A binder for this site on the DUF2384 domain-containing protein from Pseudomonadota faces two kinds of chemistry side by side. The target's helices present aliphatic and aromatic side chains, while the adjoining loops present amides, a hydroxyl and carboxylates, which are costly to take out of water unless they find new partners. All structures and binding effects described here are computed, and none has been measured.

Target sequence: MTQDNVMAQDDRRQQVLTKAVFRAAEILGLTQAALAKVIGISAASVSRMRAGDYQLDPNGKEWELSALLVRLYRGLDAIMAGDETALRAWMRNPNSDLHKPPVELIANVTGLTQTLAYVDAYRARV

Starting design, a 65-residue minibinder: SRYFENYNPKQKKVAAIRRKSAALYKEVEKEIKKTNSKKEKKELEKIKAGLAELVFILQVIIDKL

A model of the two together, with the target as the first chain:
């Protein structure tokens, strides 16, 4: 494996996750300010991400938080069978088991992991 | 699958209930927009939240059938 091949794979992974997390946030119905809070970057960085001028730092906490948010989206999408309207309705409304709207919970890592575990548990109950 | 034209008969029965529940959610949304009373809006928001959760649960059931 040459150094050039390793660098090309890293660039591709950064592009993929950066695009995926922004797309996930759009489908989940997050504002740019909400996304900034979820993944721990500035609102200005999210605006640059929208414009294609920002890449997530693979060594930063923003990478780990973005991966968790994408995983939440994928779990919800799998459950909701691609029904984005139902997915957004679930995100915005108070939940009797979680006690808050998921969109509010995910604004910090404790709530994000709690929400992800909730969704994962429903997927595992097959 | 994600599209219920491929659903078995048990899935189709629950999917019909899910569709009605989703339609009720939209009707409550419209009612909230028409309502002037802050107290009445708050109660309608509770109904809306219950319907959103019901749609989620019904889809989970469909996925397991």
């Amino acid at each position: 494996m040459t150094q050039d091949n390793v660098m090309a794979q890293d660039d591709r992974r950064q592009q993929v996750l950066t695009k995926a997390v922004f797309r996930a946030a759009e489908i989940l119905g997050l504002t740019q300010a909400a996304l900034a809070k979820v993944i721990g970057i500035s609102a200005a960085s999210v605006s640059r991400m929208r414009a294609g001028d920002y890449q997530l730092d693979p060594n930063g906490k923003e990478w780990e938080l973005s991966a968790l948010l994408v995983r939440l989206y994928r779990g919800l999408d799998a459950i909701m069978a691609g029904d984005e309207t139902a997915l957004r309705a679930w995100m915005r409304n108070p939940n009797s088991d979680l006690h808050k709207p998921p969109v509010e919970l995910i604004a910090n890592v404790t709530g994000l992991t709690q929400t992800l575990a909730y969704v994962d548990a429903y997927r595992a109950r097959v | 699958s994600r599209y219920f034209e491929n659903y078995n008969p048990k899935q189709k029965k629950v999917a019909a209930i899910r569709r009605k529940s989703a339609a009720l959610y939209k009707e409550v949304e419209k009612e909230i927009k028409k309502t002037n009373s802050k107290k009445e809006k708050k109660e309608l928001e509770k109904i809306k939240a219950g319907l959103a959760e019901l749609v989620f649960i019904l889809q989970v059931i469909i996925d397991k059938l």

Each trial makes replacements in the baseline, meaning the best binder so far, and is compared with it.

Trial 1 changes alanine 49 to tyrosine, and predicted binding is reduced. Ala49, on the binder's third helix, rests against target loop residues Asn93 and Pro94. The variant cannot be placed reliably, so it is only an inference that the ring is too bulky here.

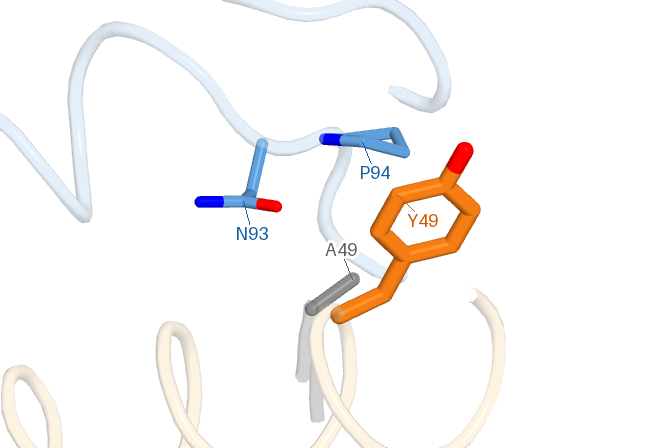
Alanine 49 to tyrosine beside target Asn93 and Pro94, with the old side chain gray, the new one orange and target residues blue. Here and below, any dashes link polar atoms that lie close in one sampled model; the text goes by what most predictions agree on, which may be fewer bonds.

Trial 2 combines glutamate 53 to threonine with lysine 64 to glutamate, and ranks far worse. In the baseline's third helix, Glu53 hydrogen bonds to target Ser96, including its backbone, and Lys64 lies against target Arg125. Threonine may be too short to reach the loop, but there is no dependable model, and either replacement could be responsible.

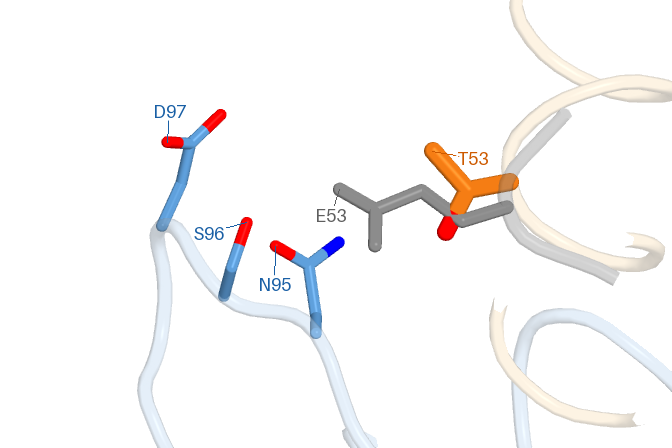
Glutamate 53 to threonine, with target Asn95, Ser96 and Asp97.

In trial 3, tyrosine 25 to aspartate is predicted to impair binding severely. From the second helix, Tyr25 covers target Ala89 and hydrogen bonds to target Asn93. The variant's position is uncertain, but a short carboxylate probably supplies neither the ring's surface nor its reach.

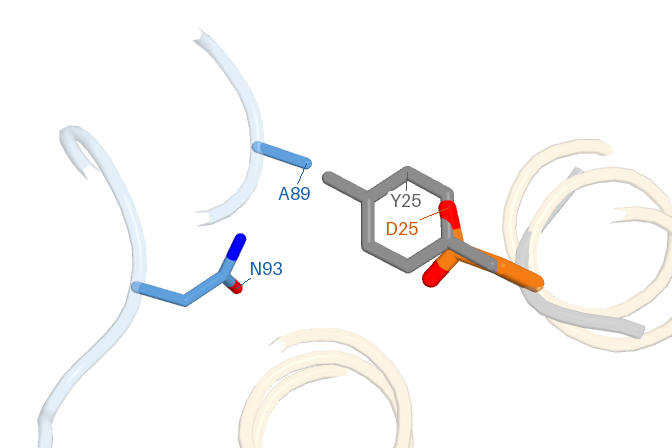
Tyrosine 25 to aspartate, overlaid on the baseline pose, with target Ala89 and Asn93.

Trial 4, phenylalanine 56 to isoleucine, is expected to give a much weaker binder. Phe56 projects from the third helix into a cluster of target Ile79, Met80, Trp90, Tyr118 and Tyr122. Isoleucine yields no convincing complex, suggesting that hydrophobicity without the ring's size and shape is not enough.

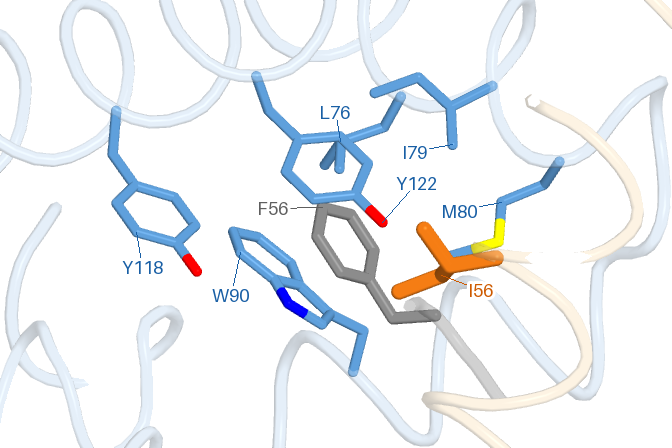
Phenylalanine 56 to isoleucine among target Ile79, Met80, Trp90, Tyr118 and Tyr122.

With glutamate 53 to aspartate, trial 5 underperforms in silico. The charge is kept on a chain one methylene shorter, which may put the hydrogen bonds to target Ser96 out of reach, although the model is too uncertain to show this.

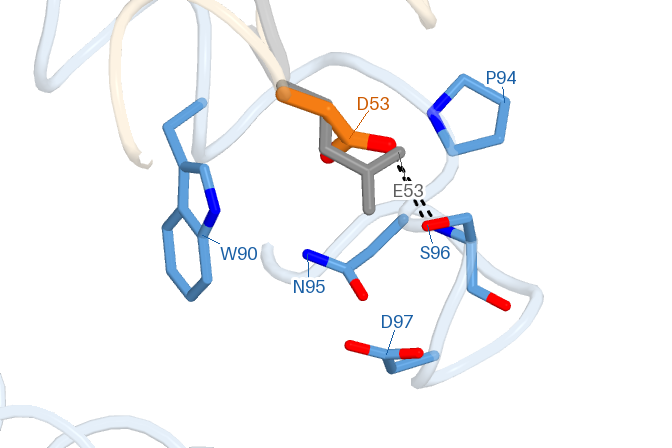
Glutamate 53 to aspartate near target Trp90 and the loop from Pro94 to Asp97.

Trial 6 pairs tyrosine 25 to threonine with lysine 64 to aspartate, and predicted binding is greatly reduced. The side chains that met target Ala89, Asn93 and Arg125 are both shortened, and no clear binding mode emerges. Losing the ring could suffice, given trial 3, but the effects are not separated.

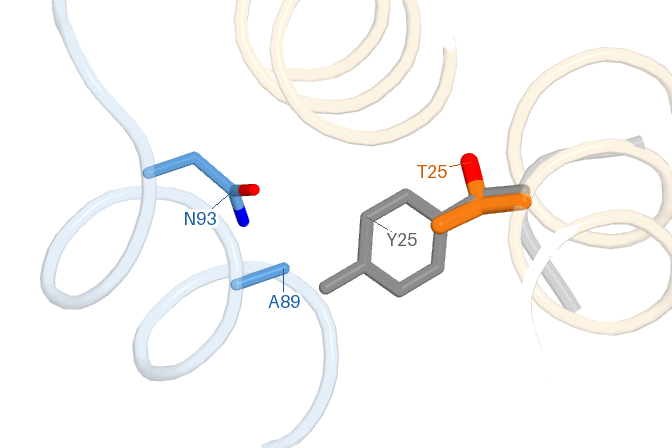
Tyrosine 25 to threonine, overlaid on the baseline pose, with target Ala89 and Asn93.

Trial 7 changes isoleucine 57 to histidine, and predicted binding is improved. Ile57, on the third helix, has no consistent target partner, whereas His57 lies against target Tyr122. A flat, polar ring plausibly suits the edge of this aromatic cluster. His57 joins the baseline.

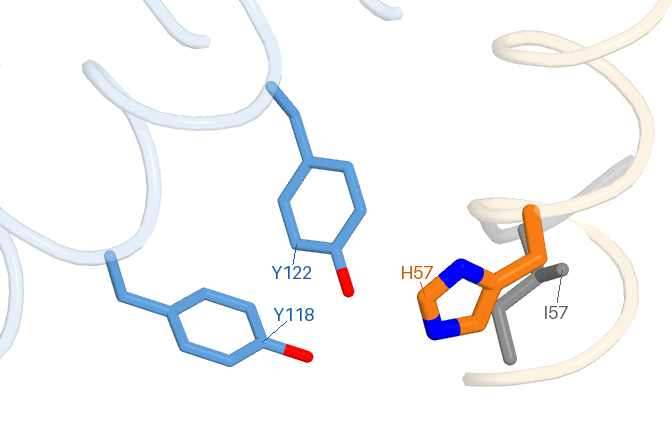
Isoleucine 57 to histidine, with target Tyr118 and Tyr122.

In trial 8, asparagine 36 to threonine leaves predicted binding essentially unchanged. Neither side chain engages the target steadily from this binder loop, and the baseline keeps Asn36.

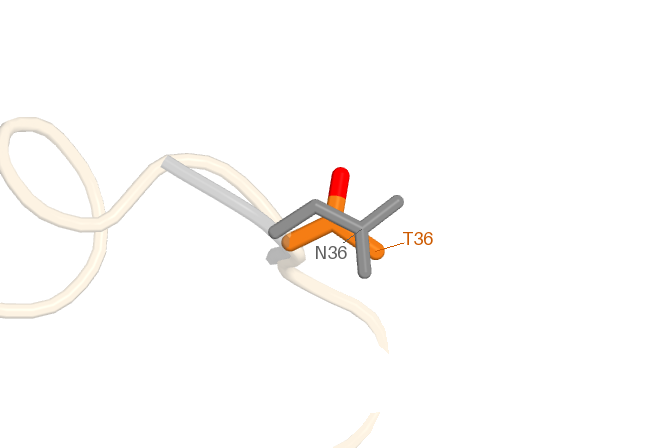
Asparagine 36 to threonine, with no target residue near enough to draw.

Trial 9, phenylalanine 56 to tyrosine, ranks far worse. In this baseline, the cluster around Phe56 also includes target Leu76. The variant has no trustworthy placement, but the added hydroxyl probably crowds the pocket or is buried without a partner.

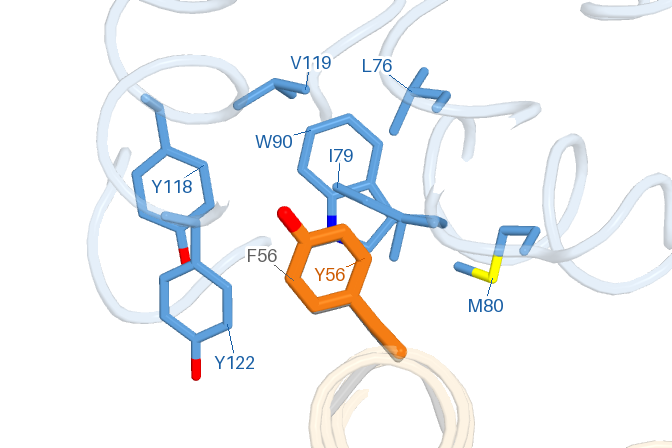
Phenylalanine 56 to tyrosine among target Leu76, Met80, Trp90, Tyr118 and Val119.

Trial 10 combines alanine 52 to isoleucine with glutamate 53 to glutamine, and predicted binding is about the same. On the third helix, Ala52 touches target Ala89 and Asn93, and isoleucine extends this to Ala86 and Trp90. Gln53 trades the hydrogen bonds with target Ser96 for others with Trp90, Asn95 and Tyr118. Gains and losses may cancel, and neither replacement is kept.

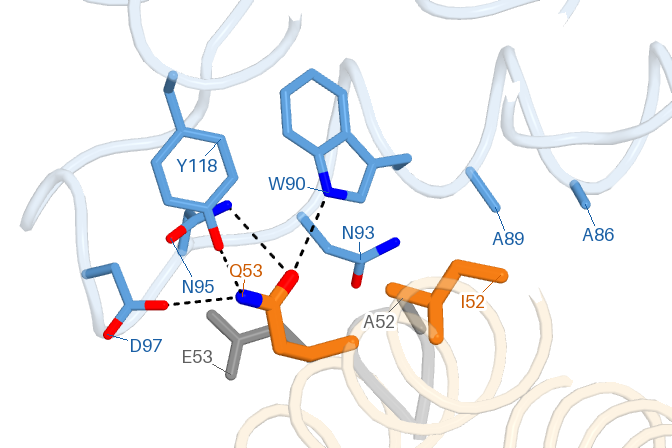
Alanine 52 to isoleucine and glutamate 53 to glutamine, with target Ala86, Ala89, Trp90, Asn95 and Tyr118.

Trial 11 takes phenylalanine 56 to methionine and histidine 57 to methionine, and underperforms heavily in silico. Flexible chains replace the ring in the target's pocket and the ring against its Tyr122, leaving no well-defined complex. The result fits the earlier replacements of Phe56, though losing His57 may contribute.

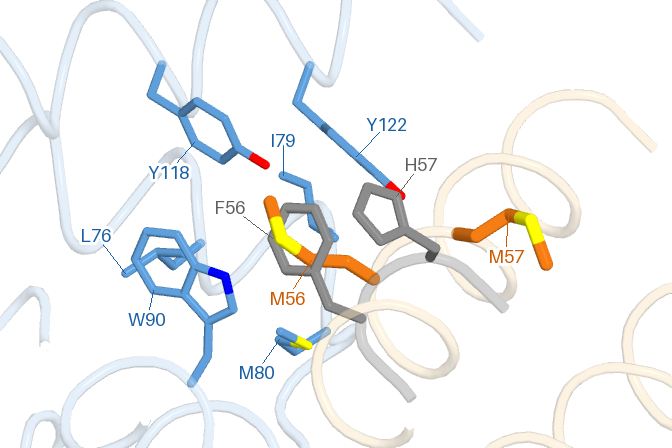
Phenylalanine 56 and histidine 57 to methionine, with target Met80, Trp90, Tyr118 and Tyr122.

In trial 12, alanine 49 to tyrosine with valine 60 to isoleucine is predicted to impair binding greatly. Ala49 meets target Asn93 and Pro94, while Val60, further along the same helix, meets target Tyr122. Added bulk at both points might hold the helix away, but the geometry is unresolved and Ile60 is not tested alone.

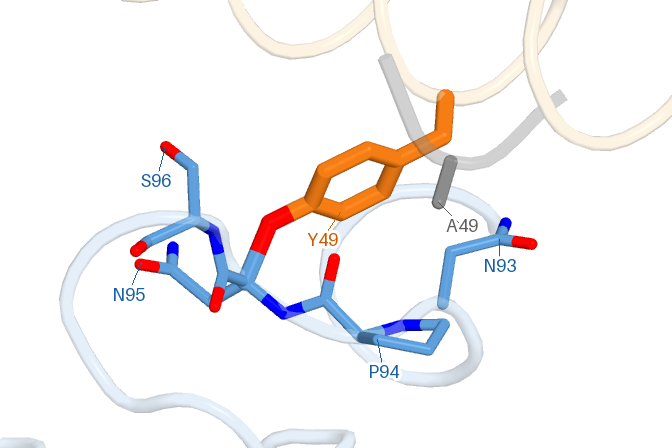
Alanine 49 to tyrosine beside the target loop from Asn93 to Ser96.

Trial 13, alanine 49 to serine plus phenylalanine 56 to tryptophan, is expected to give a much weaker binder. Serine adds a hydroxyl where alanine met target Asn93 and Pro94, and tryptophan may overfill the pocket that held Phe56. Without a reliable structure or separate variants, the cause stays open.

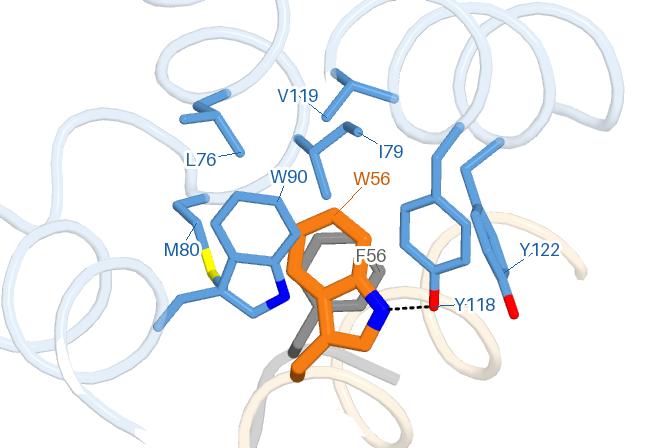
Phenylalanine 56 to tryptophan among target Leu76, Ile79, Met80, Trp90 and Tyr122.

Trial 14 changes arginine 18 to glutamine and lysine 48 to tyrosine, and ranks far worse. Arg18, on the second helix, forms a salt bridge with target Asp83, whereas Lys48, on the third, only grazes target Asn93. Losing the charge pair is a plausible cause, but the variant cannot be positioned with confidence, and the new ring could also interfere.

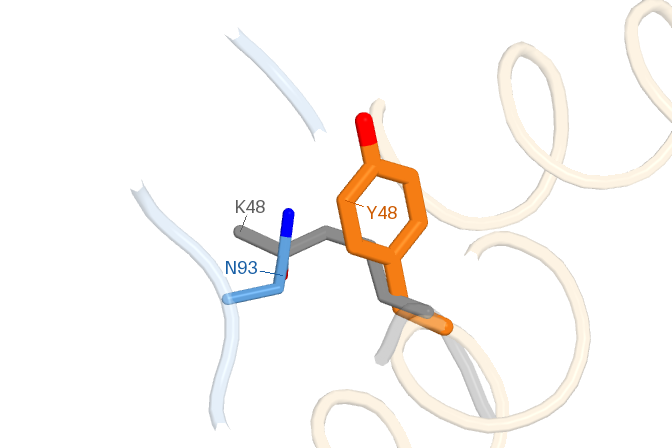
Lysine 48 to tyrosine, overlaid on the baseline pose, with target Asn93.

Trial 15 pairs aspartate 63 to leucine with lysine 64 to arginine, and predicted binding is greatly improved. Near the end of the third helix, Asp63 only brushes target Ala78 and Ile79, while Leu63 settles against target Ile79 and Val126. Binder Gln59 also gains a hydrogen bond to the backbone of target Ile79. Arg64 lies against target Arg125 as lysine did, despite their like charges. Removing a carboxylate from a nonpolar surface may explain the gain, though neither replacement is isolated. Both enter the baseline.

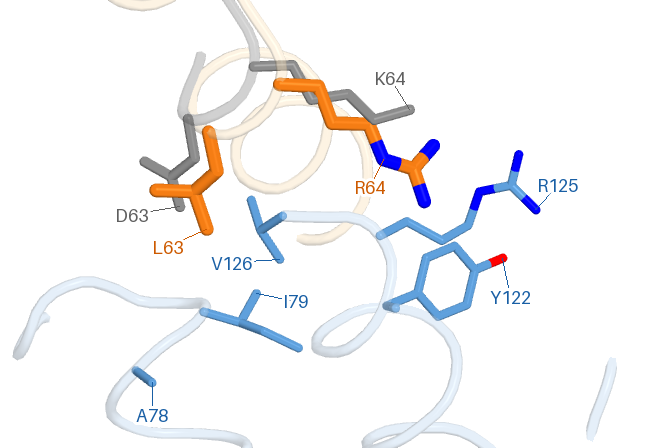
Aspartate 63 to leucine and lysine 64 to arginine, with target Ala78, Ile79, Arg125 and Val126.

With glutamate 53 to glutamine and leucine 63 to asparagine, trial 16 outperforms the baseline in silico. Glu53 sits near the like charge of target Asp97, whereas neutral Gln53 hydrogen bonds to it and keeps the bonds to Ser96. Asn63 gives up leucine's packing for a hydrogen bond to the backbone of target Ile79. Elsewhere, binder Gln59 loses its hold on Ile79, and binder Ala49 regains contact with target Pro94. Relief of repulsion is an appealing explanation, but Gln53 brings no net gain alongside Ile52 in trial 10, so the credit belongs to the pair. Both are carried forward.

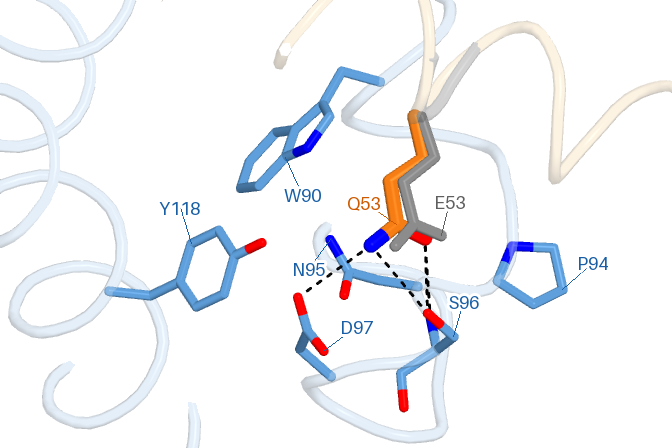
Glutamate 53 to glutamine, with target Trp90, Asn95, Ser96 and Asp97.

Trial 17 changes glutamine 53 to leucine and arginine 64 to tyrosine, and predicted binding is reduced. Leu53 touches target Asn95 but cannot make glutamine's hydrogen bonds to Ser96 and Asp97. Tyr64 keeps the contact with target Arg125, adds one with Val126 and hydrogen bonds to the backbones of Tyr122 and Arg125. The loss at the polar loop may outweigh these additions, and neither replacement is kept.

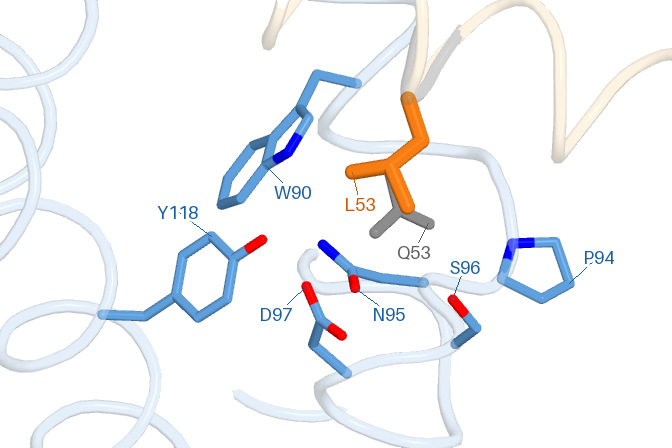
Glutamine 53 to leucine, with target Trp90, Asn95, Ser96 and Asp97.

The best design overall comes from trial 16 and differs from the start by Gln53, His57, Asn63 and Arg64. It ranks far better than the start, and its interface is modelled with confidence.

Final sequence: SRYFENYNPKQKKVAAIRRKSAALYKEVEKEIKKTNSKKEKKELEKIKAGLAQLVFHLQVIINRL

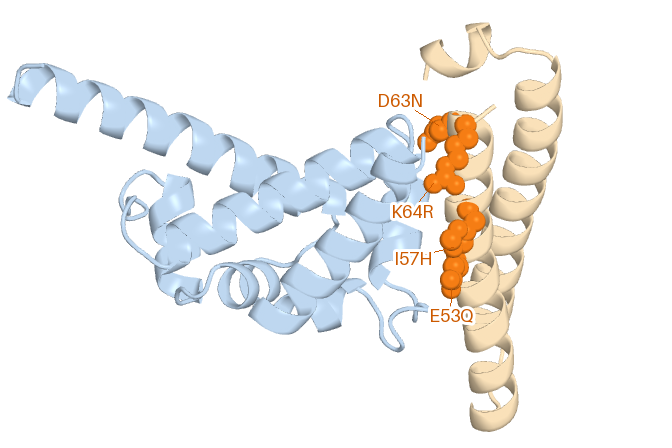
The whole final complex, with the target pale blue, the binder pale orange and side chains that differ from the start as orange spheres.

For this target, the predictions favor a binder helix that puts Phe56 into the hydrophobic pocket, with His57 and Val60 against target Tyr122. In the final model, His57 also hydrogen bonds to target Tyr118. Facing the target's polar loop, they favor a small Ala49 and a side chain at binder position 53 long and polar enough to bond with target Ser96, while position 52 appears to tolerate more bulk. At the helix end, the preferred designs pair Arg64 with an uncharged residue 63 that meets target Ile79 through packing or a backbone hydrogen bond. From the second helix, Tyr25 supplies a ring and hydroxyl for target Ala89 and Asn93, and Arg18 a positive charge for target Asp83.

The predictions argue most clearly against replacing the binder's Phe56, even with tyrosine, or shrinking its Tyr25. They also disfavor a bulky residue at 49 and a shorter one at 53 and, on the weaker evidence of paired replacements, a nonpolar residue at 53 or the loss of Arg18.